Interviewer: A lone tryptophan sits on a helix in this site on carbonic anhydrase from Candidatus Falkowbacteria, alongside strands and loops. The binder is a 116-residue nanobody.

The target sequence: MSHTCNSLLLTCIDFRFNEAIRDWAKEQGLIKDFDLVSLAGAQKNFLDEDTKSVALKQLEISSRLHGIKTVLLVAHQDCGAYGGSKAFASWDEEKAKYAEDLEKAESLIKERFSILAVRKLILTFDANMNVELKEILKP

The starting nanobody: EVKLVESGGGLVQPGGSLRLSCAASGSTSGLNVMGWYRQTPGKQRDLVADITKGGFPLYGDSVKGRFTISRDNTKNTVYLQMNSLKPEDTAVYYCYGRVINEGDYWGQGTQVTVSS

Here is the predicted structure of the unmutated complex.
Amino acid sequence: MSHTCNSLLLTCIDFRFNEAIRDWAKEQGLIKDFDLVSLAGAQKNFLDEDTKSVALKQLEISSRLHGIKTVLLVAHQDCGAYGGSKAFASWDEEKAKYAEDLEKAESLIKERFSILAVRKLILTFDANMNVELKEILKP
Amino acid sequence: EVKLVESGGGLVQPGGSLRLSCAASGSTSGLNVMGWYRQTPGKQRDLVADITKGGFPLYGDSVKGRFTISRDNTKNTVYLQMNSLKPEDTAVYYCYGRVINEGDYWGQGTQVTVSS
């Protein structure tokens, strides 16, 4: 039986999003094919000196032991590590900050692990407070 | 076990288009990621594009906006539409497949040459 998986999914500890992440992974056929890393602030962990070495170490381990090819960086709306949505003037500003930090994290990951691809994703609330997971597209 | 068979490579002029196809056969029920890598002599294989069973594509930076990956899960076939081809796209293109609990599979490769 193979001890390899395709991806490492890195997400925040925020409990509101666990089901949506699993449902999305199931839809993509990734169940039993990704390592899970849950760290408060998700992508921010690559940009903070106190947490950067820990976050990068997870990627090193999954690459070496499980042969991952892709890192799934999952940001989420109303992230407490950013002060929540109230810390921003608008959703557009909040989303732009997450997109900026996701891009910085991607650059660091590709510098250190040139063979890894990175997918940038975001969890958002719709009008009914249901959670959606989407790729975050840079305008 | 899975076999991956590519088709559609060839010689094309700069600015031209090609469409690659890759059909998977065998034990394909766990075939969750399919895609394309390319390799030039003396270099590592680079991701061109891949796509999940759910249809979620990922593109390498050098091909984004010019190439489109798609997948037909009923035929276990992945397609790569390559538009606006450049000489630097010249490479051997390998079909890639990943099967849960079995690992990675590669096709034999097909040559794409972009030259005037």

Designer: Every structure and binding effect here is computed, with nothing measured. Numbering runs sequentially along each chain, without an antibody scheme. Changed residues are always the binder's, and the partners they touch are the target's.

Interviewer: The starting design has no reliable bound position, so the contacts of Val33, in the CDR1 loop, are unknown. True or false: the Val33→Ile mutant and the start bind about equally?

Designer: False; the mutant is predicted to bind far better and becomes the incumbent, the design that further changes build on. Ile33 rests against target Asn6 and Leu30. Its extra carbon may fill space beside these loop residues and help seat the binder.

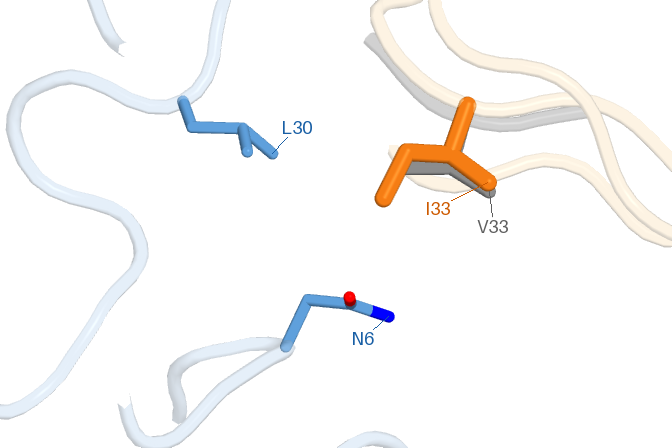
Val33→Ile, with the old side chain gray, the new one orange, and target Asn6 and Leu30 blue. Throughout, dashed lines are the polar contacts of just the one model drawn; some don't hold up in repeat predictions, and the text doesn't count them.

Interviewer: In CDR3, Arg98 hydrogen-bonds to Thr4's backbone and side chain, lies against Cys5 and Asn6, and forms a salt bridge with Asp33. Is Arg98→His a help, a hindrance, or neither?

Designer: A large predicted hindrance. His98 touches Asn6 and hydrogen-bonds to Asp33, but the Thr4 bonds and salt bridge disappear. Shorter and mostly neutral, histidine probably cannot link both target loops as arginine does.

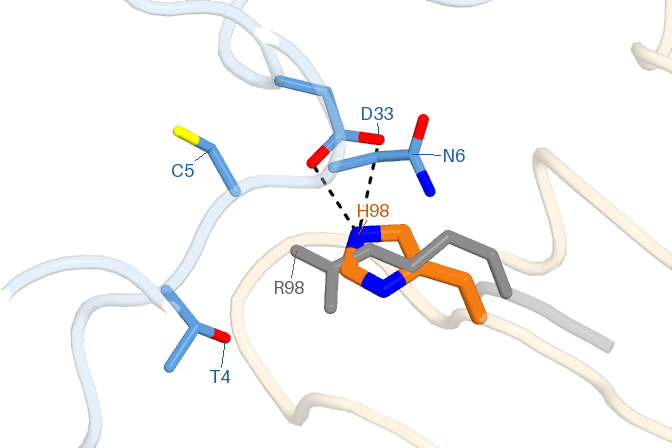
Arg98→His beside target Thr4, Cys5, Asn6 and Asp33.

Interviewer: Would Arg98→Gln, Asn101→Phe and Gly103→Lys together compromise the binder's hold? Arg98 has that same network, Asn101 has no consistent partner, and Gly103 grazes Thr4.

Designer: Yes, severely, by prediction. No dependable bound arrangement emerges. Losing the arginine is a plausible cause, but this mutant cannot separate the three changes.

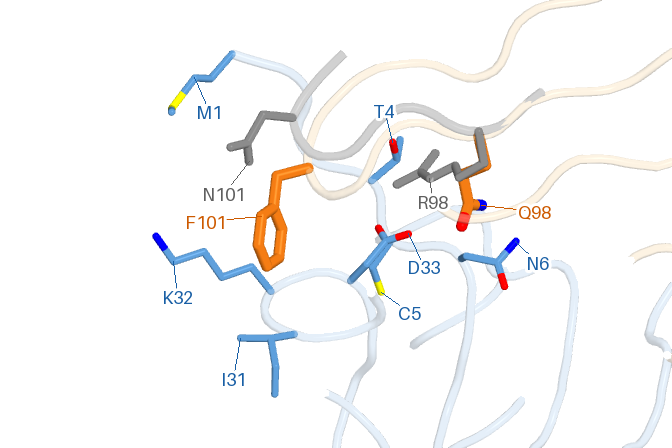
Arg98→Gln and Asn101→Phe, laid onto the earlier design's pose near target Met1, Thr4 and Asp33.

Interviewer: Tyr96, also in CDR3, leans on Lys69. Does the Tyr96→Arg mutant bind more tightly than the incumbent?

Designer: Yes, it is modelled as tighter, and it takes over. Arg96 keeps the Lys69 contact and hydrogen-bonds to Asn6, while binder Arg98 settles against Asp33. Those gains apparently outweigh losing the salt bridges from binder Asp50 to Arg119 and binder Asp104 to Lys69, plus binder Phe56's backbone bond to Arg119.

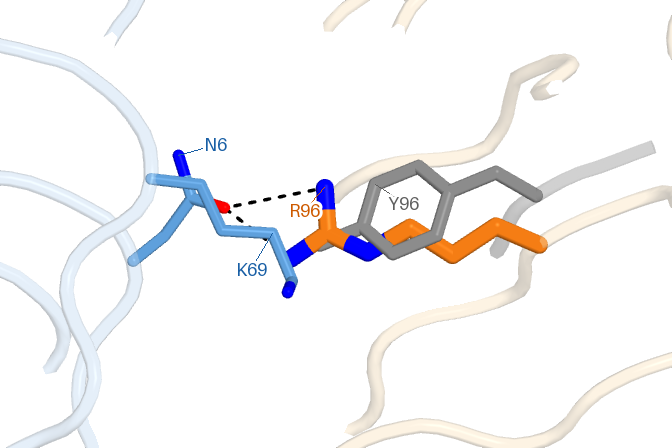
Tyr96→Arg with target Asn6 and Lys69.

Interviewer: Ile100 in CDR3 sits against Asp33. Would Ile100→Thr hurt how the binder sticks?

Designer: No, no real effect is expected, so the incumbent stays. The smaller, polar Thr100 touches Lys32 instead, while binder Phe56 regains its backbone bond to Arg119 and leaves Gln28. These look like even trades.

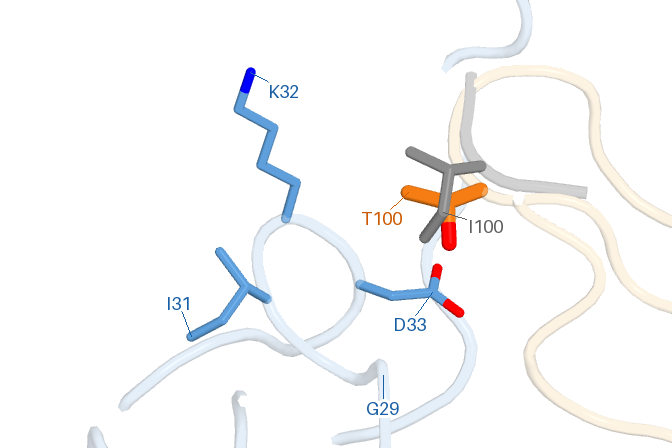
Ile100→Thr near target Lys32 and Asp33.

Interviewer: Asn32 in CDR1 touches Gly29 and hydrogen-bonds to its backbone; Arg96 meets Asn6 and Lys69; Ile100 meets Asp33. Do you estimate that combining Asn32→Lys, Arg96→His and Ile100→Lys strengthens, weakens or preserves binding?

Designer: Weakens it greatly, by this estimate, leaving no trustworthy placement. Lost hydrogen bonds could contribute, as could new positive charges near target Lys32, but no single change can be blamed.

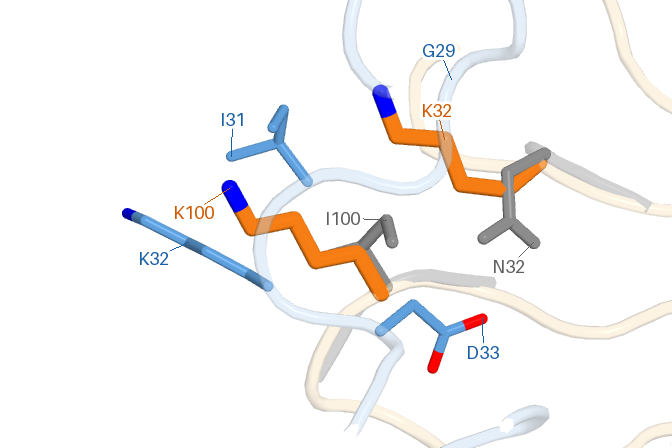
Ile100→Lys and Asn32→Lys, laid onto the earlier design's pose near target Gly29, Lys32 and Asp33.

Interviewer: Leu58 in CDR2 touches Arg119, Ile100 touches Asp33, and Asn101 now shares a backbone hydrogen bond with Ser2. True or false: a mutant with Leu58→Val, Ile100→Thr and Asn101→Ser binds about as well as the incumbent?

Designer: False; predicted binding improves, and all three are kept. Val58 contacts Thr70 and Arg119, Thr100 meets Lys32, and Ser101 retains the backbone bond. Binder Phe56 trades Glu135 for Leu72, and binder Arg96 leaves Lys69. The smaller valine may fit the target's strands better, though its contribution is not isolated.

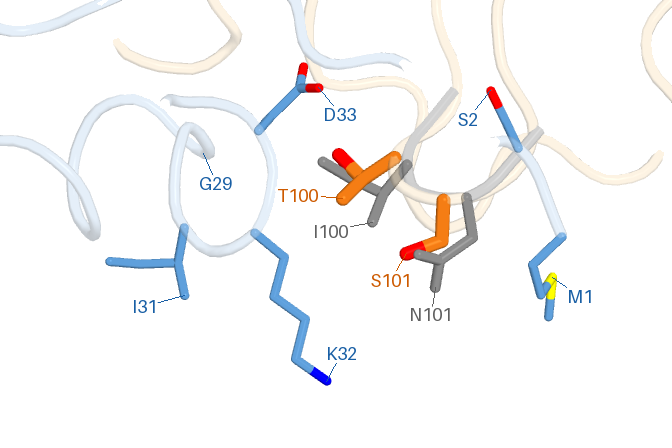
Ile100→Thr and Asn101→Ser with target Ser2, Lys32 and Asp33.

Interviewer: In CDR2, Gly55 brushes Gln28, and Pro57's backbone hydrogen-bonds to Arg119. What is your verdict on Gly55→Asn with Pro57→Glu: help, hindrance, or neither?

Designer: A help, as computed, and this becomes the incumbent. Both positions keep their contacts, but binder Lys53 now lies against Gln28 and Gly29, and binder Asp61 no longer sits near the similarly charged target Glu106. The benefit may come indirectly, from how the loop settles, and could belong to either change.

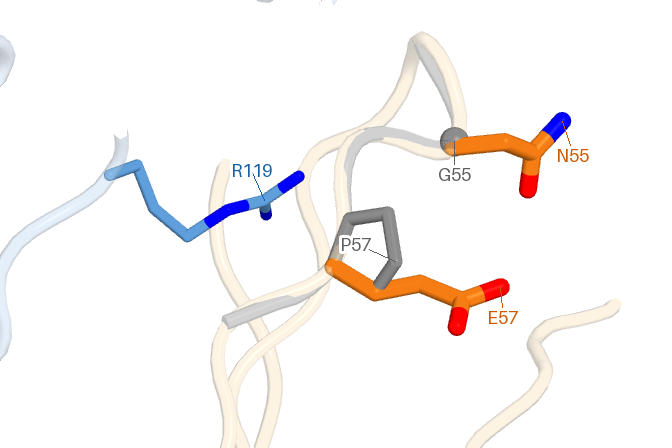
Pro57→Glu and Gly55→Asn with target Arg119.

Interviewer: Arg96 still hydrogen-bonds to Asn6. Would Arg96→Thr be likely to loosen the hold?

Designer: Yes, a weaker hold is predicted. Thr96 has no lasting contact with the target and is presumably too short to reach Asn6. The returning salt bridge from binder Asp104 to Lys69 does not compensate.

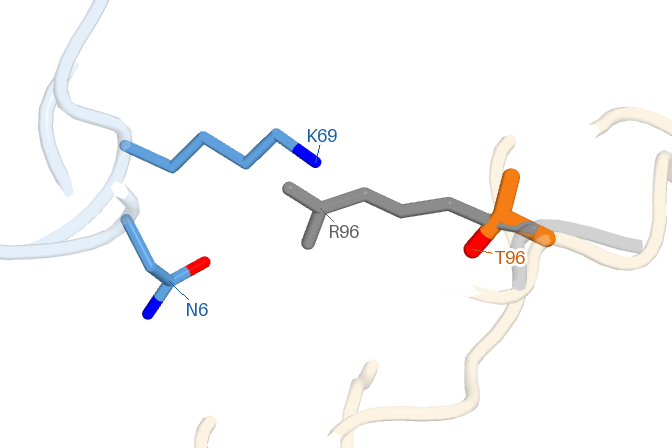
Arg96→Thr beside target Asn6 and Lys69.

Interviewer: Arg96→Lys replaces that same partner of Asn6 with another positive residue. Does this mutant bind more tightly than the incumbent?

Designer: No; modelled binding is weaker. Lys96 only skims Asn6, and binder Arg98 loses its own contact there. Taken with threonine, this suggests the position needs arginine's reach and hydrogen-bonding head, beyond charge alone.

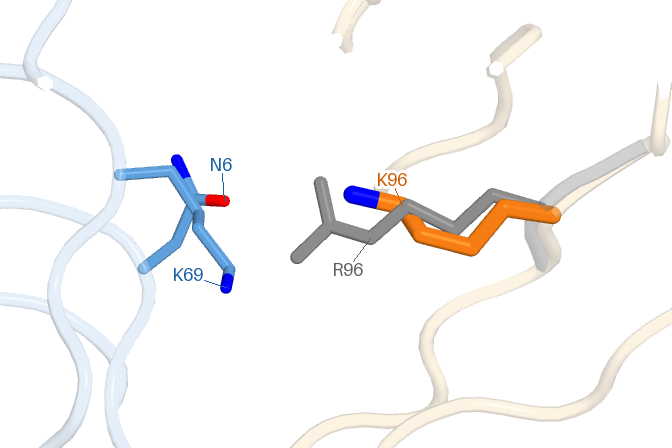
Arg96→Lys beside target Asn6 and Lys69.

Interviewer: Val58 touches Thr70 and Arg119, and Thr100 touches Lys32. Would Val58→Leu with Thr100→Ile hurt binding?

Designer: Yes, it is predicted to hurt. Leu58 adds Ala117 and Ile100 returns to Asp33, with some contacts gained elsewhere. However, binder Phe56 loses Leu72, and binder Lys53 loses Gln28 and Gly29. Since the swap at 100 alone is neutral in an earlier design, the bulkier leucine is the likelier cause, perhaps by displacing CDR2.

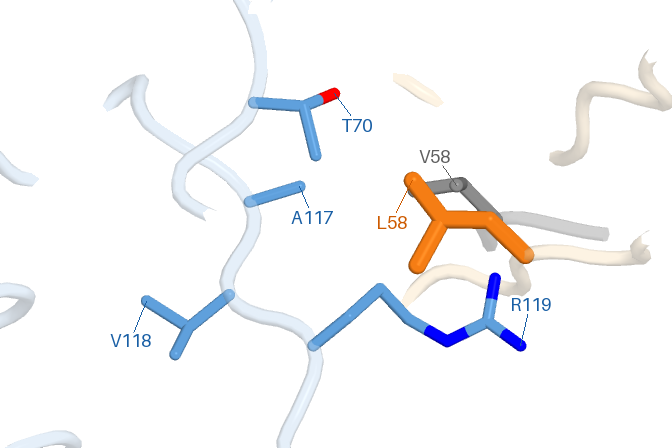
Val58→Leu with target Thr70, Ala117, Val118 and Arg119.

Interviewer: Gly54 in CDR2 makes only glancing contact with Glu27 and Gln28 on the target's helix. By your best estimate, does Gly54→Asp strengthen, weaken or preserve binding?

Designer: Weakens it sharply, in the prediction. Asp54 hardly engages those residues either, and binder Lys53 comes away from Gln28 and Gly29. Possibly the loop depends on glycine's small size or backbone freedom.

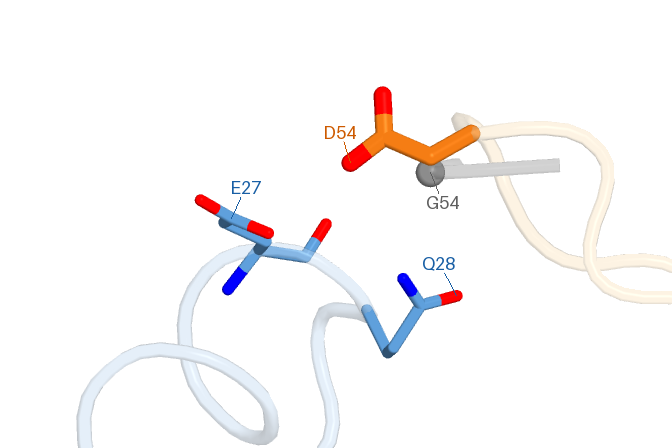
Gly54→Asp near target Glu27 and Gln28.

Interviewer: Ser101 bonds to Ser2, backbone to backbone. True or false: the Ser101→Gly mutant and the incumbent bind about equally?

Designer: True, as modelled, and serine stays. Gly101 merely grazes Met1 and Ser2. The lost bond seems to matter little, perhaps because the tip of the target chain is mobile.

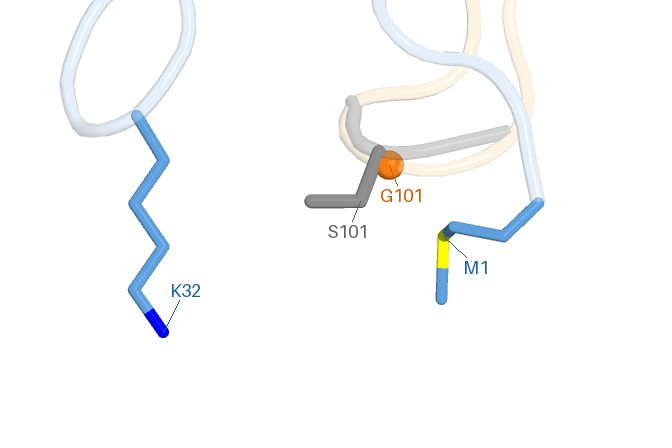
Ser101→Gly with target Met1 and Lys32.

Interviewer: Its CDR3 neighbor Glu102 scarcely reaches Ser2. Would you call Glu102→Gln a help, a hindrance, or neither?

Designer: Neither, really, by prediction, so the incumbent stands. Gln102 makes the same faint contact, suggesting that the charge does little at this edge of the interface.

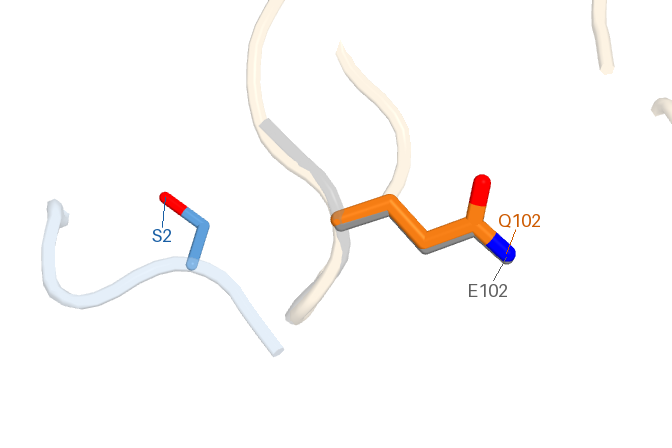
Glu102→Gln near target Ser2.

Interviewer: Phe56 in CDR2 nestles among that tryptophan, Trp24, and Gln28, Leu72, Arg119 and Leu121. Would Phe56→Asn compromise the hold?

Designer: Yes, a large loss is expected. Asn56 still touches Trp24 and Gln28, and hydrogen-bonds to Gln28 and Arg119, but loses both leucines. Polar bonds probably cannot replace an aromatic ring covering this greasy patch between helix and strands.

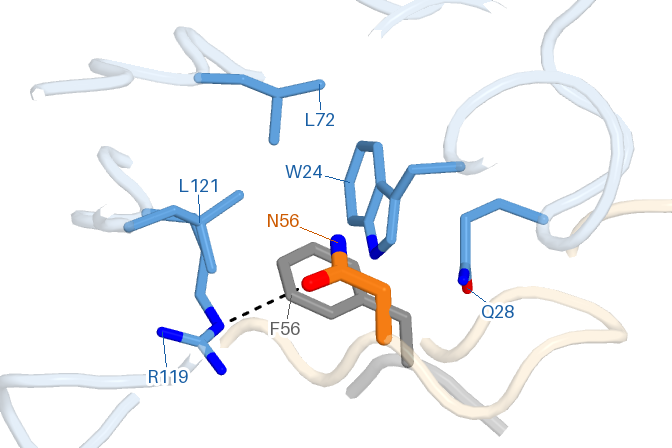
Phe56→Asn among target Trp24, Gln28, Leu72, Arg119 and Leu121.

Interviewer: Gly54→Asn puts an uncharged side chain where glycine brushes Glu27 and Gln28. Is this mutant tighter than the incumbent?

Designer: No; computed binding is far weaker. Asn54 rests on Gln28, while binder Lys53 loses Gly29. Because asparagine and aspartate both fare badly, repulsion from target Glu27 cannot be the whole explanation. A backbone shape that favors glycine would fit both, though the contacts do not establish it.

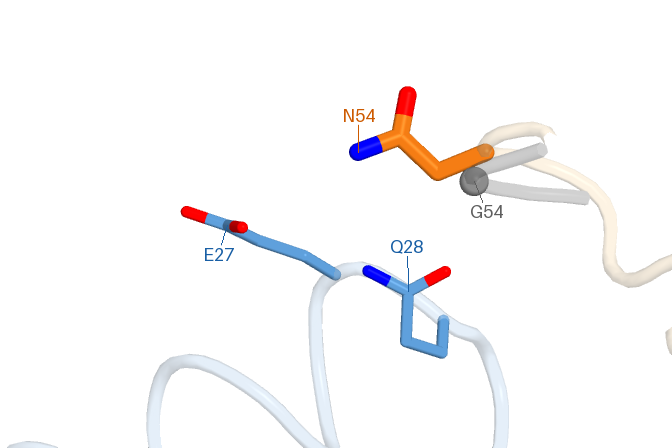
Gly54→Asn near target Glu27 and Gln28.

Interviewer: Arg98 continues to engage Thr4, Cys5, Asn6 and Asp33. Would Arg98→Gln by itself hurt how the binder sticks?

Designer: Yes, it is predicted to hurt badly. Gln98 makes just a hydrogen bond to Asp33. As with histidine, the salt bridge and Thr4 bonds vanish, which points to a need for both arginine's length and its charged tip.

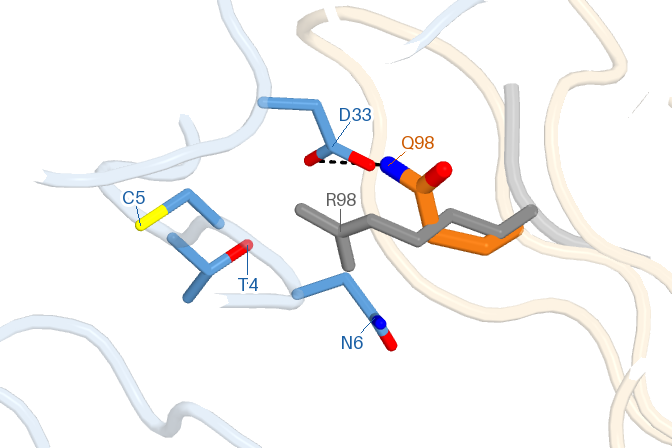
Arg98→Gln beside target Thr4, Cys5, Asn6 and Asp33.

Interviewer: In CDR2, Thr52 touches and hydrogen-bonds to Gln28, Asn55 skims it, and Phe56 covers the Trp24 patch. Would Thr52→Ile, Asn55→Tyr and Phe56→Trp together strengthen, weaken or preserve binding?

Designer: Weaken it greatly, by this estimate. Ile52 cannot make the side-chain bond and only brushes Gln28 and Leu30, while Tyr55 finds no stable partner. Trp56 keeps Trp24 and Arg119 but misses Gln28 and both leucines. The added bulk may fit poorly, though the changes cannot be judged separately.

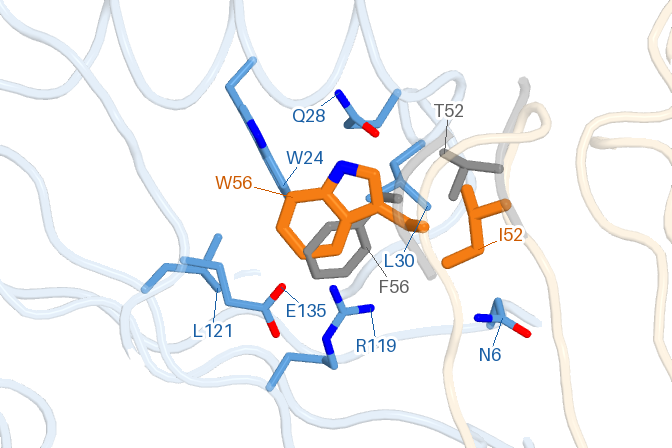
Phe56→Trp and Thr52→Ile with target Trp24, Gln28, Leu30 and Arg119.

Interviewer: Which design comes out best overall?

Designer: The incumbent carrying Val33→Ile, Gly55→Asn, Pro57→Glu, Leu58→Val, Tyr96→Arg, Ile100→Thr and Asn101→Ser. It is predicted to bind far better than the start, with a confidently modelled interface.

Its sequence: EVKLVESGGGLVQPGGSLRLSCAASGSTSGLNIMGWYRQTPGKQRDLVADITKGNFEVYGDSVKGRFTISRDNTKNTVYLQMNSLKPEDTAVYYCRGRVTSEGDYWGQGTQVTVSS

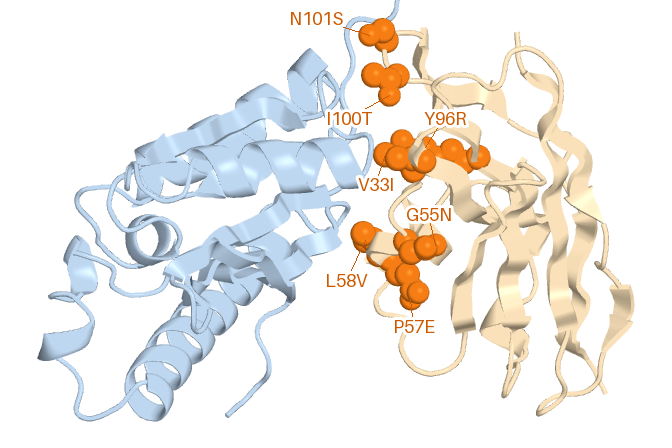
The whole final complex, with the target pale blue, the binder pale orange, and side chains that differ from the start as orange spheres.

Interviewer: So what does this target want from a binder?

Designer: The predictions favor two anchors. One is phenylalanine at binder position 56, covering target Trp24, Leu72 and Leu121. The other is polar: Arg98 spans target Thr4 and Asp33, supported by Arg96 bonding to target Asn6.

Around them, the binder does best with isoleucine at 33, glycine at 54 and probably compact valine at 58, with Asn55 and Glu57 supported only as a pair. Positions 100 to 102 tolerate the modest single changes seen here.

The predictions argue against shortening either arginine, making position 56 small and polar, giving 54 a side chain, or enlarging several CDR2 residues at once. New contacts elsewhere are no assurance of a gain when an anchor loses its own.